Client: The target is the plasmid maintenance system killer protein from Bacteroidaceae.

Target sequence: MEVVFEKEYLRAMYETGQCADKKHRYQPAIIRKYIQTINLMRKLHNVMGLCQYNSLRYEKLKGDKAGLSSVRVNDQYRIEFKEYTEDGETIATICNIVDLSNHYK

Starting binder: NAEEEAELNIDNPKVKARWRRMLPKLIVVFEKGKAAGRPLTEAGLAPYRREVGADEDDLNHARNVLAHASSFDEALRILRGQLQ

The two are predicted to dock like this:
Amino acid sequence: MEVVFEKEYLRAMYETGQCADKKHRYQPAIIRKYIQTINLMRKLHNVMGLCQYNSLRYEKLKGDKAGLSSVRVNDQYRIEFKEYTEDGETIATICNIVDLSNHYK
Amino acid sequence: NAEEEAELNIDNPKVKARWRRMLPKLIVVFEKGKAAGRPLTEAGLAPYRREVGADEDDLNHARNVLAHASSFDEALRILRGQLQ
Repeated sequence: MEVVFEKEYLRAMYETGQCADKKHRYQPAIIRKYIQTINLMRKLHNVMGLCQYNSLRYEKLKGDKAGLSSVRVNDQYRIEFKEYTEDGETIATICNIVDLSNHYK
Repeated sequence: NAEEEAELNIDNPKVKARWRRMLPKLIVVFEKGKAAGRPLTEAGLAPYRREVGADEDDLNHARNVLAHASSFDEALRILRGQLQ
């Protein structure tokens, strides 16, 4: 499926393996898993394919984060994204990455 | 952690084998729920999940199917499509 990025630092981190945004400091291991996870997402046909991977814990978020979905990077971080469905599809085939968030805090 | 990284390989045969075992179980759960006129909810399907011995990973997938479907027919289309 297609993956796009809402913010430049998210795209640059995926493309370069480094985060130039001084407000977002991630350990190298977190950036590596972020890239690995996005590479897997790009190989899947749609968002329901994420369900195959138990460690991703794919879910649609509720409450204050309704309208976002998430997959796990580790115990502290998750990738949050918006889902879009292309014409002729019934399940989302486009993910717009909006945050690599510390979901514990 | 190394095990989690290995899981994230698109061609991992253990992931594929688990998937092929899980999907038929969930299809049975949703088919029985439909036939009995149960609510399209986790609680409505709970008896049938116990019958097939659903584990926590099976329950998580059922939850995602429920989040993406508004009817039993839609849920079964999703599950049957994933089995193909």

Consultant: All structures and binding changes here are computed predictions, not experimental observations.

Client: Does Asn64Gly improve predicted binding over the starting design?

Consultant: No, predicted binding declines. Asn64, in binder helix 4, rests against the target's Cys51 and Tyr58 and hydrogen bonds to the Tyr58 backbone. The variant cannot be placed reliably, perhaps because glycine gives up those contacts and loosens the helix.

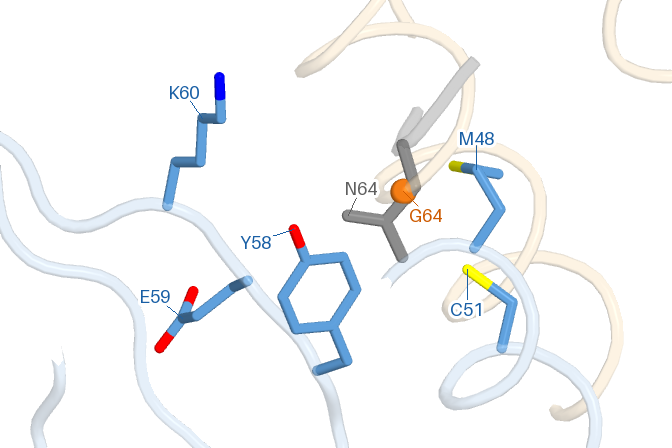
Asn64Gly, with the old side chain gray, the new residue orange, and target residues including Cys51 and Tyr58 blue. Only one of the repeated predictions is pictured each time, with dashes for its possible hydrogen bonds; a bond that most other predictions lack is treated as absent in the text.

Client: Is Leu8Tyr/Gln82Ile predicted to be an improvement?

Consultant: No, a large step backward, with no dependable bound structure. Leu8, in binder helix 1, nestles among the target's Gln36, Leu40, Tyr53 and Leu56, while the binder's Gln82 only grazes target Met48. Tyrosine may be too bulky for that largely hydrophobic patch, though either mutation could be responsible.

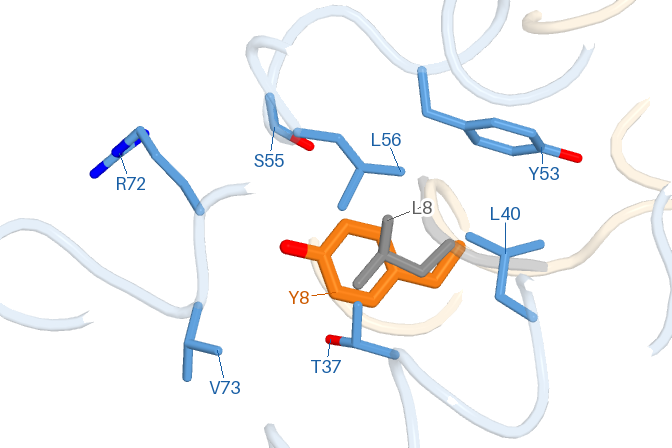
Leu8Tyr near target Leu40, Tyr53 and Leu56.

Client: How would binding shift with His61Tyr/Phe72Tyr?

Consultant: It would likely weaken. In binder helix 4, His61 touches the target's Cys51, and tyrosine reaches target Met48 as well. Binder position 72 makes no lasting contact either way. The contacts do not explain the decline.

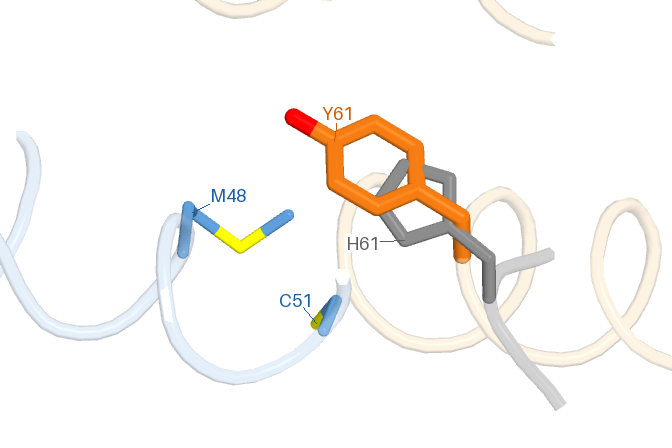
His61Tyr beside target Met48 and Cys51.

Client: Would Glu4Asp bind less well than the running best?

Consultant: No, about as well, by prediction. Glu4, in binder helix 1, forms salt bridges with the target's Lys33 and Arg72 and touches Ser55. The shorter aspartate hardly reaches them, so keeping the charge nearby may be enough. The starting design remains the running best.

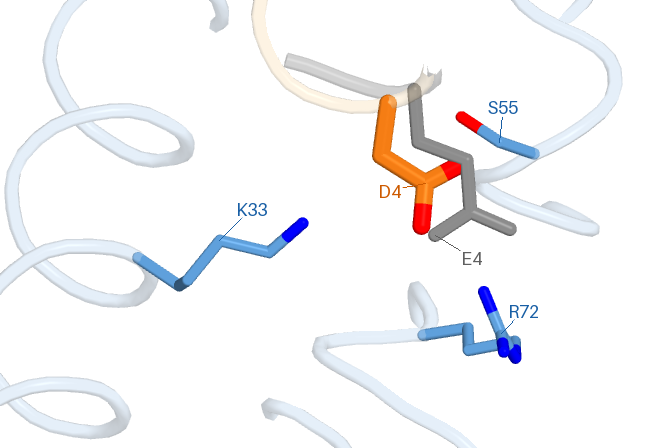
Glu4Asp near target Lys33, Ser55 and Arg72.

Client: Does Glu4Met/Glu7Gln/Gln82Phe improve binding?

Consultant: No, predicted binding declines, and its placement is uncertain. The binder's Glu7 hydrogen bonds to the target's Ser55 side chain and the backbone of Asn54 and Ser55. Neutralizing both Glu4 and Glu7 plausibly weakens helix 1's hold on this polar, basic region, but the phenylalanine may contribute too.

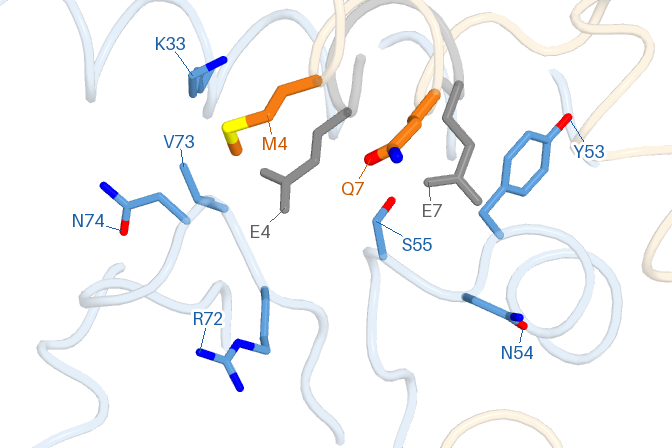
Glu4Met and Glu7Gln near target Lys33, Asn54, Ser55 and Arg72.

Client: Is Asn60Leu/Gly81Tyr predicted to be an improvement?

Consultant: Yes, an improvement, and it becomes the running best. In binder helix 4, Asn60 only brushes the target's Tyr58, whereas leucine lies against target Arg57, probably along its nonpolar stem. In helix 5, tyrosine adds a faint contact with target His45 where glycine had none. The binder's Asn64 and His68 also gain packing against target Met48 and Tyr58, respectively. Neither mutation can be credited alone.

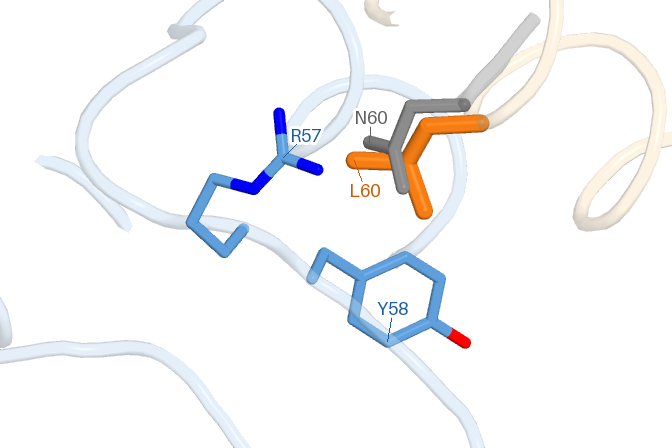
Asn60Leu beside target Arg57 and Tyr58.

Client: How would binding shift with Glu7Asp?

Consultant: It would likely weaken. Aspartate still hydrogen bonds to the target's Ser55, but loses glutamate's bond to the Asn54 backbone and its packing along Tyr53 to Ser55. The binder's Arg18 also loses its bonds to target Gln52 and Asn54. In this setting, the shorter side chain seems to hold that stretch less well.

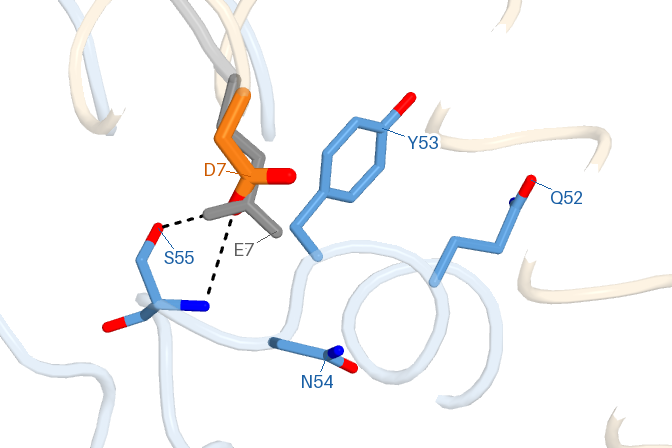
Glu7Asp beside target Tyr53, Asn54 and Ser55.

Client: Would Leu8Met/Ile10Pro bind less well?

Consultant: Yes, less well, by prediction. Methionine keeps the target's Leu40 but trades Gln36 and Leu56 for Thr37. In the following binder loop, Ile10 covers target Leu40, Lys43 and Leu44, while proline reaches only Leu40. Thinner hydrophobic coverage may be the cost of this pairing.

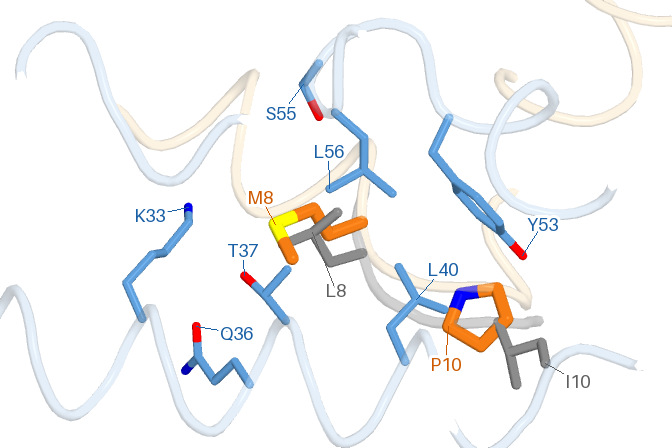
Leu8Met and Ile10Pro near target Gln36, Thr37, Leu40 and Leu56.

Client: Does Glu7Asp/Ile10Pro/Val15Arg improve binding?

Consultant: No, predicted binding is on a par, so it is not kept. Here Asp7 retains the backbone bonds to the target's Asn54 and Ser55, while Pro10 gives up most of isoleucine's packing. In binder helix 2, arginine keeps valine's contact with target Tyr53 but not Gln52. Since Glu7Asp alone does worse, its companions apparently compensate.

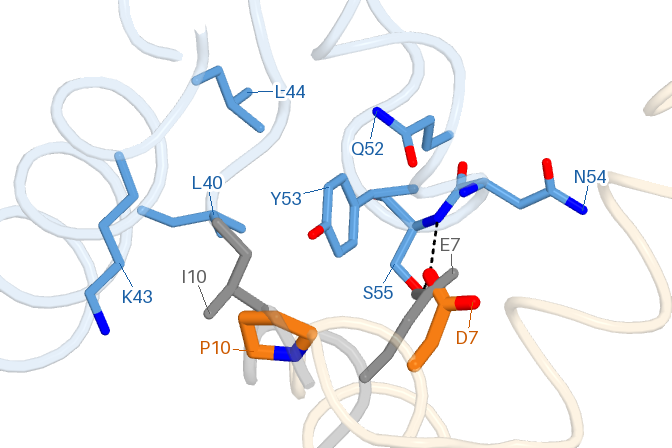
Glu7Asp and Ile10Pro near target Leu40, Tyr53, Asn54 and Ser55.

Client: Is Arg18Thr/Asp57Trp/Leu60Tyr predicted to be an improvement?

Consultant: No, a large step backward, and no trustworthy complex emerges. The binder's Arg18 and Asp57 both hydrogen bond to the target's Asn54, and Asp57 forms a salt bridge with target Arg57, which Leu60 also touches. Shortening Arg18 while adding bulky rings probably dismantles this polar network.

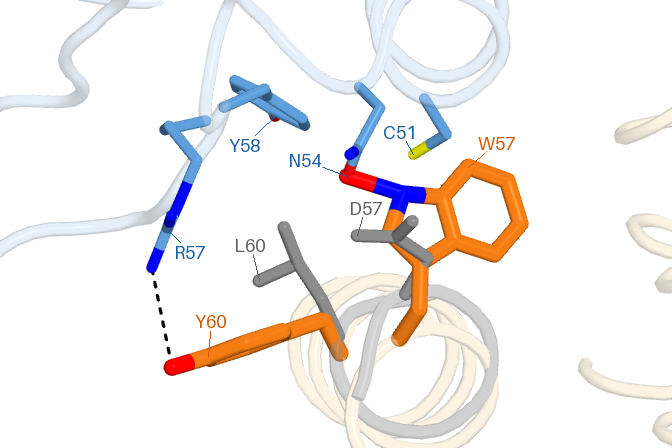
Asp57Trp and Leu60Tyr near target Asn54 and Arg57.

Client: How would binding shift with Met22Arg?

Consultant: It would probably strengthen, making this the running best. Met22, in binder helix 2, has no lasting target contact. Arginine hydrogen bonds to the target's Cys51 backbone and to Asn54, apparently taking over the latter from the binder's Arg18. A long hydrogen-bond donor seems well suited to reaching these groups. The binder's Ile78 and Gln82 also settle against target Met48.

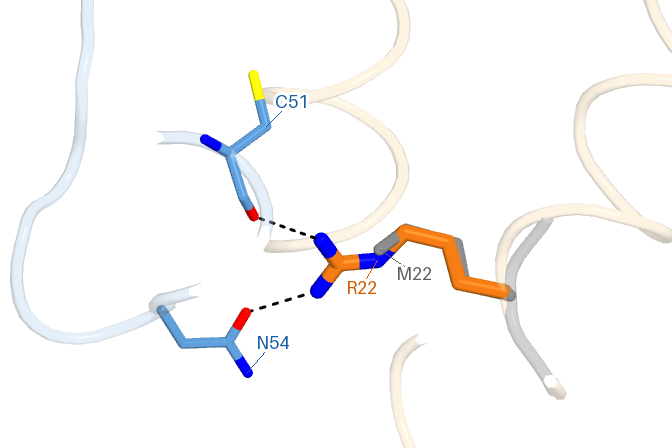
Met22Arg beside target Cys51 and Asn54.

Client: With Arg22 in place, would Glu7Asp/Ile10Pro/Val15Arg bind less well than the running best?

Consultant: No, it is predicted to bind better, and all three mutations carry forward. Asp7 keeps the backbone bonds to the target's Asn54 and Ser55 and restores a Ser55 side-chain bond that Glu7 lacks in this background. Arg15 again touches target Tyr53. Pro10 makes little contact, but Ile10 now touches only target Lys43, so there may be less to lose. The same mutations are neutral without Arg22, so their value depends on context.

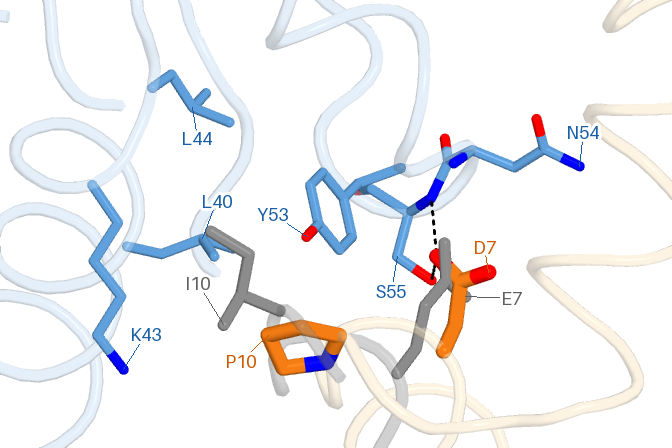
Glu7Asp and Ile10Pro near target Lys43, Asn54 and Ser55.

Client: Does Glu5Asp/Asp57Trp/His61Met improve binding?

Consultant: No, predicted binding declines sharply. Asp5 keeps glutamate's salt bridge with the target's Lys33 but loses its bond to Gln36. Met61 adds target Met48 to its Cys51 contact. Trp57 forfeits the salt bridge with target Arg57 and bonds to Cys51 and Asn54, while the binder's Arg22 loses both partners. Tryptophan may be displacing that arginine, though it is not tested alone.

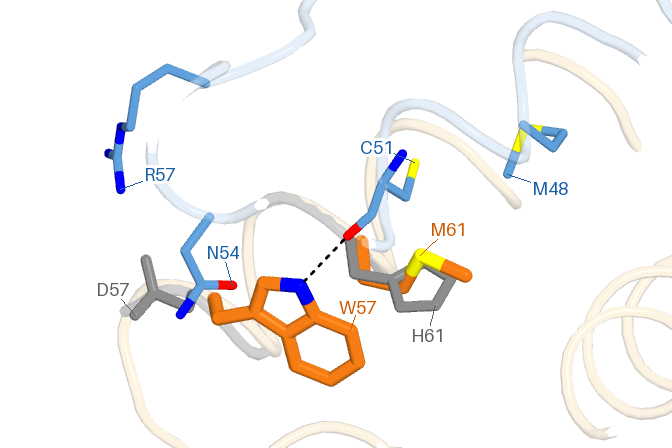
Asp57Trp and His61Met near target Met48, Cys51, Asn54 and Arg57.

Client: Is Leu8Met/His61Leu/Ile78Phe predicted to be an improvement?

Consultant: No, roughly equal, and it is not kept. Met8 holds the target's Leu40 and Leu56 but lets go of Tyr53 and Ser55. Leu61 touches target Cys51 as histidine does. In binder helix 5, Phe78 keeps target Ile91 and exchanges Met48 for Thr90. New contacts from the binder's Pro10, Arg15 and Arg18 may offset the losses.

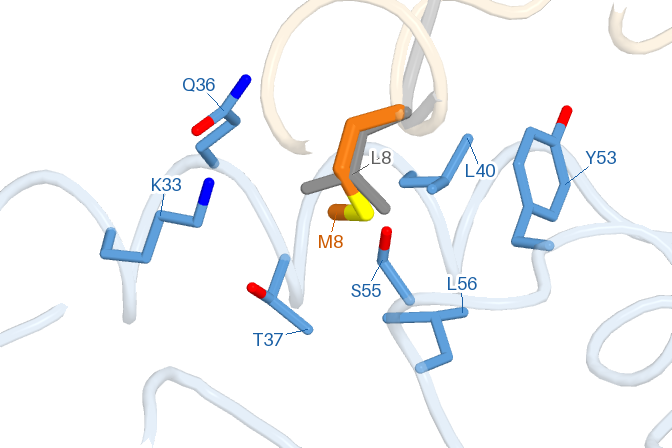
Leu8Met near target Leu40, Tyr53, Ser55 and Leu56.

Client: How would binding shift with Ile78Phe alone?

Consultant: It would likely weaken. Isoleucine spans the target's Met48 and Ile91, whereas phenylalanine touches only Ile91. The branched side chain seems to fit better than a flat ring, which suggests that the other mutations in the previous variant mask a cost.

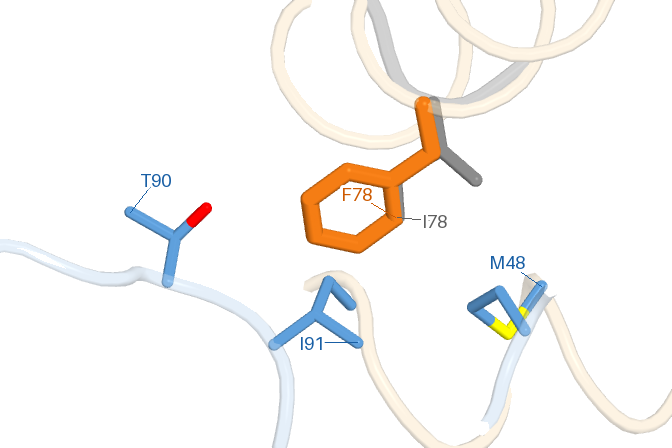
Ile78Phe near target Met48, Thr90 and Ile91.

Client: Would Pro24Phe/Ile78Phe bind less well?

Consultant: Yes, far less well, by prediction. Phe78 again misses the target's Met48, and the binder's Arg22 loses its bond to target Cys51. Binder position 24 makes no lasting contact with either side chain, so the extra decline may be indirect, perhaps through reshaping helix 2.

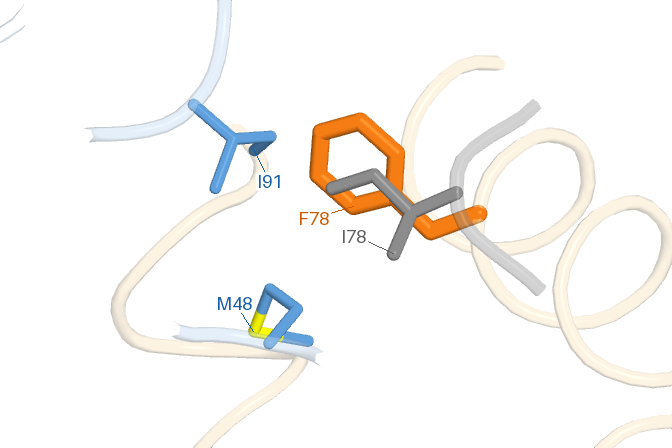
Ile78Phe beside target Met48 and Ile91.

Client: Does Leu8Tyr/Arg18His/Trp19Phe improve binding?

Consultant: No, predicted binding declines steeply. Tyr8 keeps the target's Leu56 but leaves Leu40, Tyr53 and Ser55, bonding instead to the backbone of Arg72 and Val73. The binder's Glu4 loses its salt bridge with target Arg72. His18 drops arginine's faint contact with target Asn54, and Phe19 touches target Cys51 and Gln52 as tryptophan does. Both variants containing Tyr8 fare badly, making it a suspect, though neither isolates it.

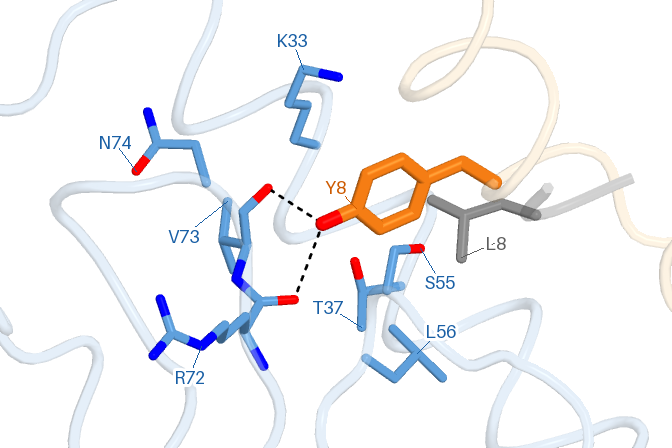
Leu8Tyr near target Leu56, Arg72 and Val73.

Client: Which design is best overall?

Consultant: The one carrying Glu7Asp/Ile10Pro/Val15Arg/Met22Arg/Asn60Leu/Gly81Tyr. It is predicted to bind far better than the start, with a confidently modelled interface.

Final binder: NAEEEADLNPDNPKRKARWRRRLPKLIVVFEKGKAAGRPLTEAGLAPYRREVGADEDDLLHARNVLAHASSFDEALRILRYQLQ

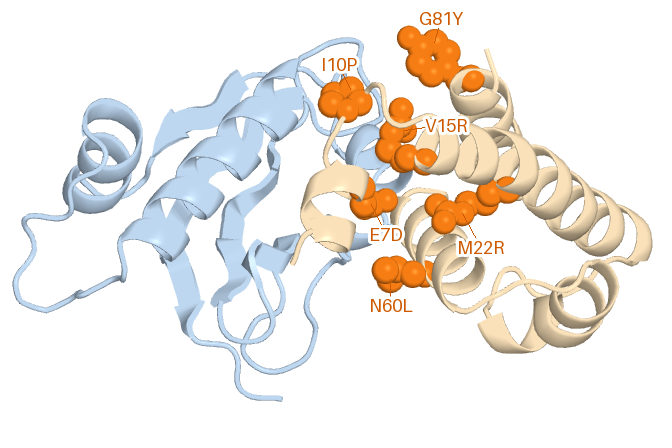
The final complex, with the target pale blue, the binder pale orange, and side chains that differ from the start as orange spheres.

Client: What does this target want from a binder?

Consultant: The predictions favor a polar network around the target's Cys51 to Arg57. The binder's Arg22 bonds to Cys51 and Asn54, and its Asp57 engages Asn54 and Arg57, with Leu60 alongside. An acid at binder position 7 holds target Asn54 and Ser55, with aspartate favored only in company with Pro10, Arg15 and Arg22. Acids at binder positions 4 and 5 complement target Arg72 and Lys33.

On either side, they favor aliphatic packing: the binder's Leu8 against target Leu40 and Leu56, and its Ile78 between target Met48 and Ile91. The best design also keeps Trp19 against target Cys51 and Gln52, and Asn64 and His68 hydrogen bonded to target Tyr58.

They disfavor glycine at binder position 64 and phenylalanine at 78. On evidence from combined mutations, they also argue against tyrosine at 8, tryptophan at 57, phenylalanine at 24, and neutralizing the acids at 4 and 7 together.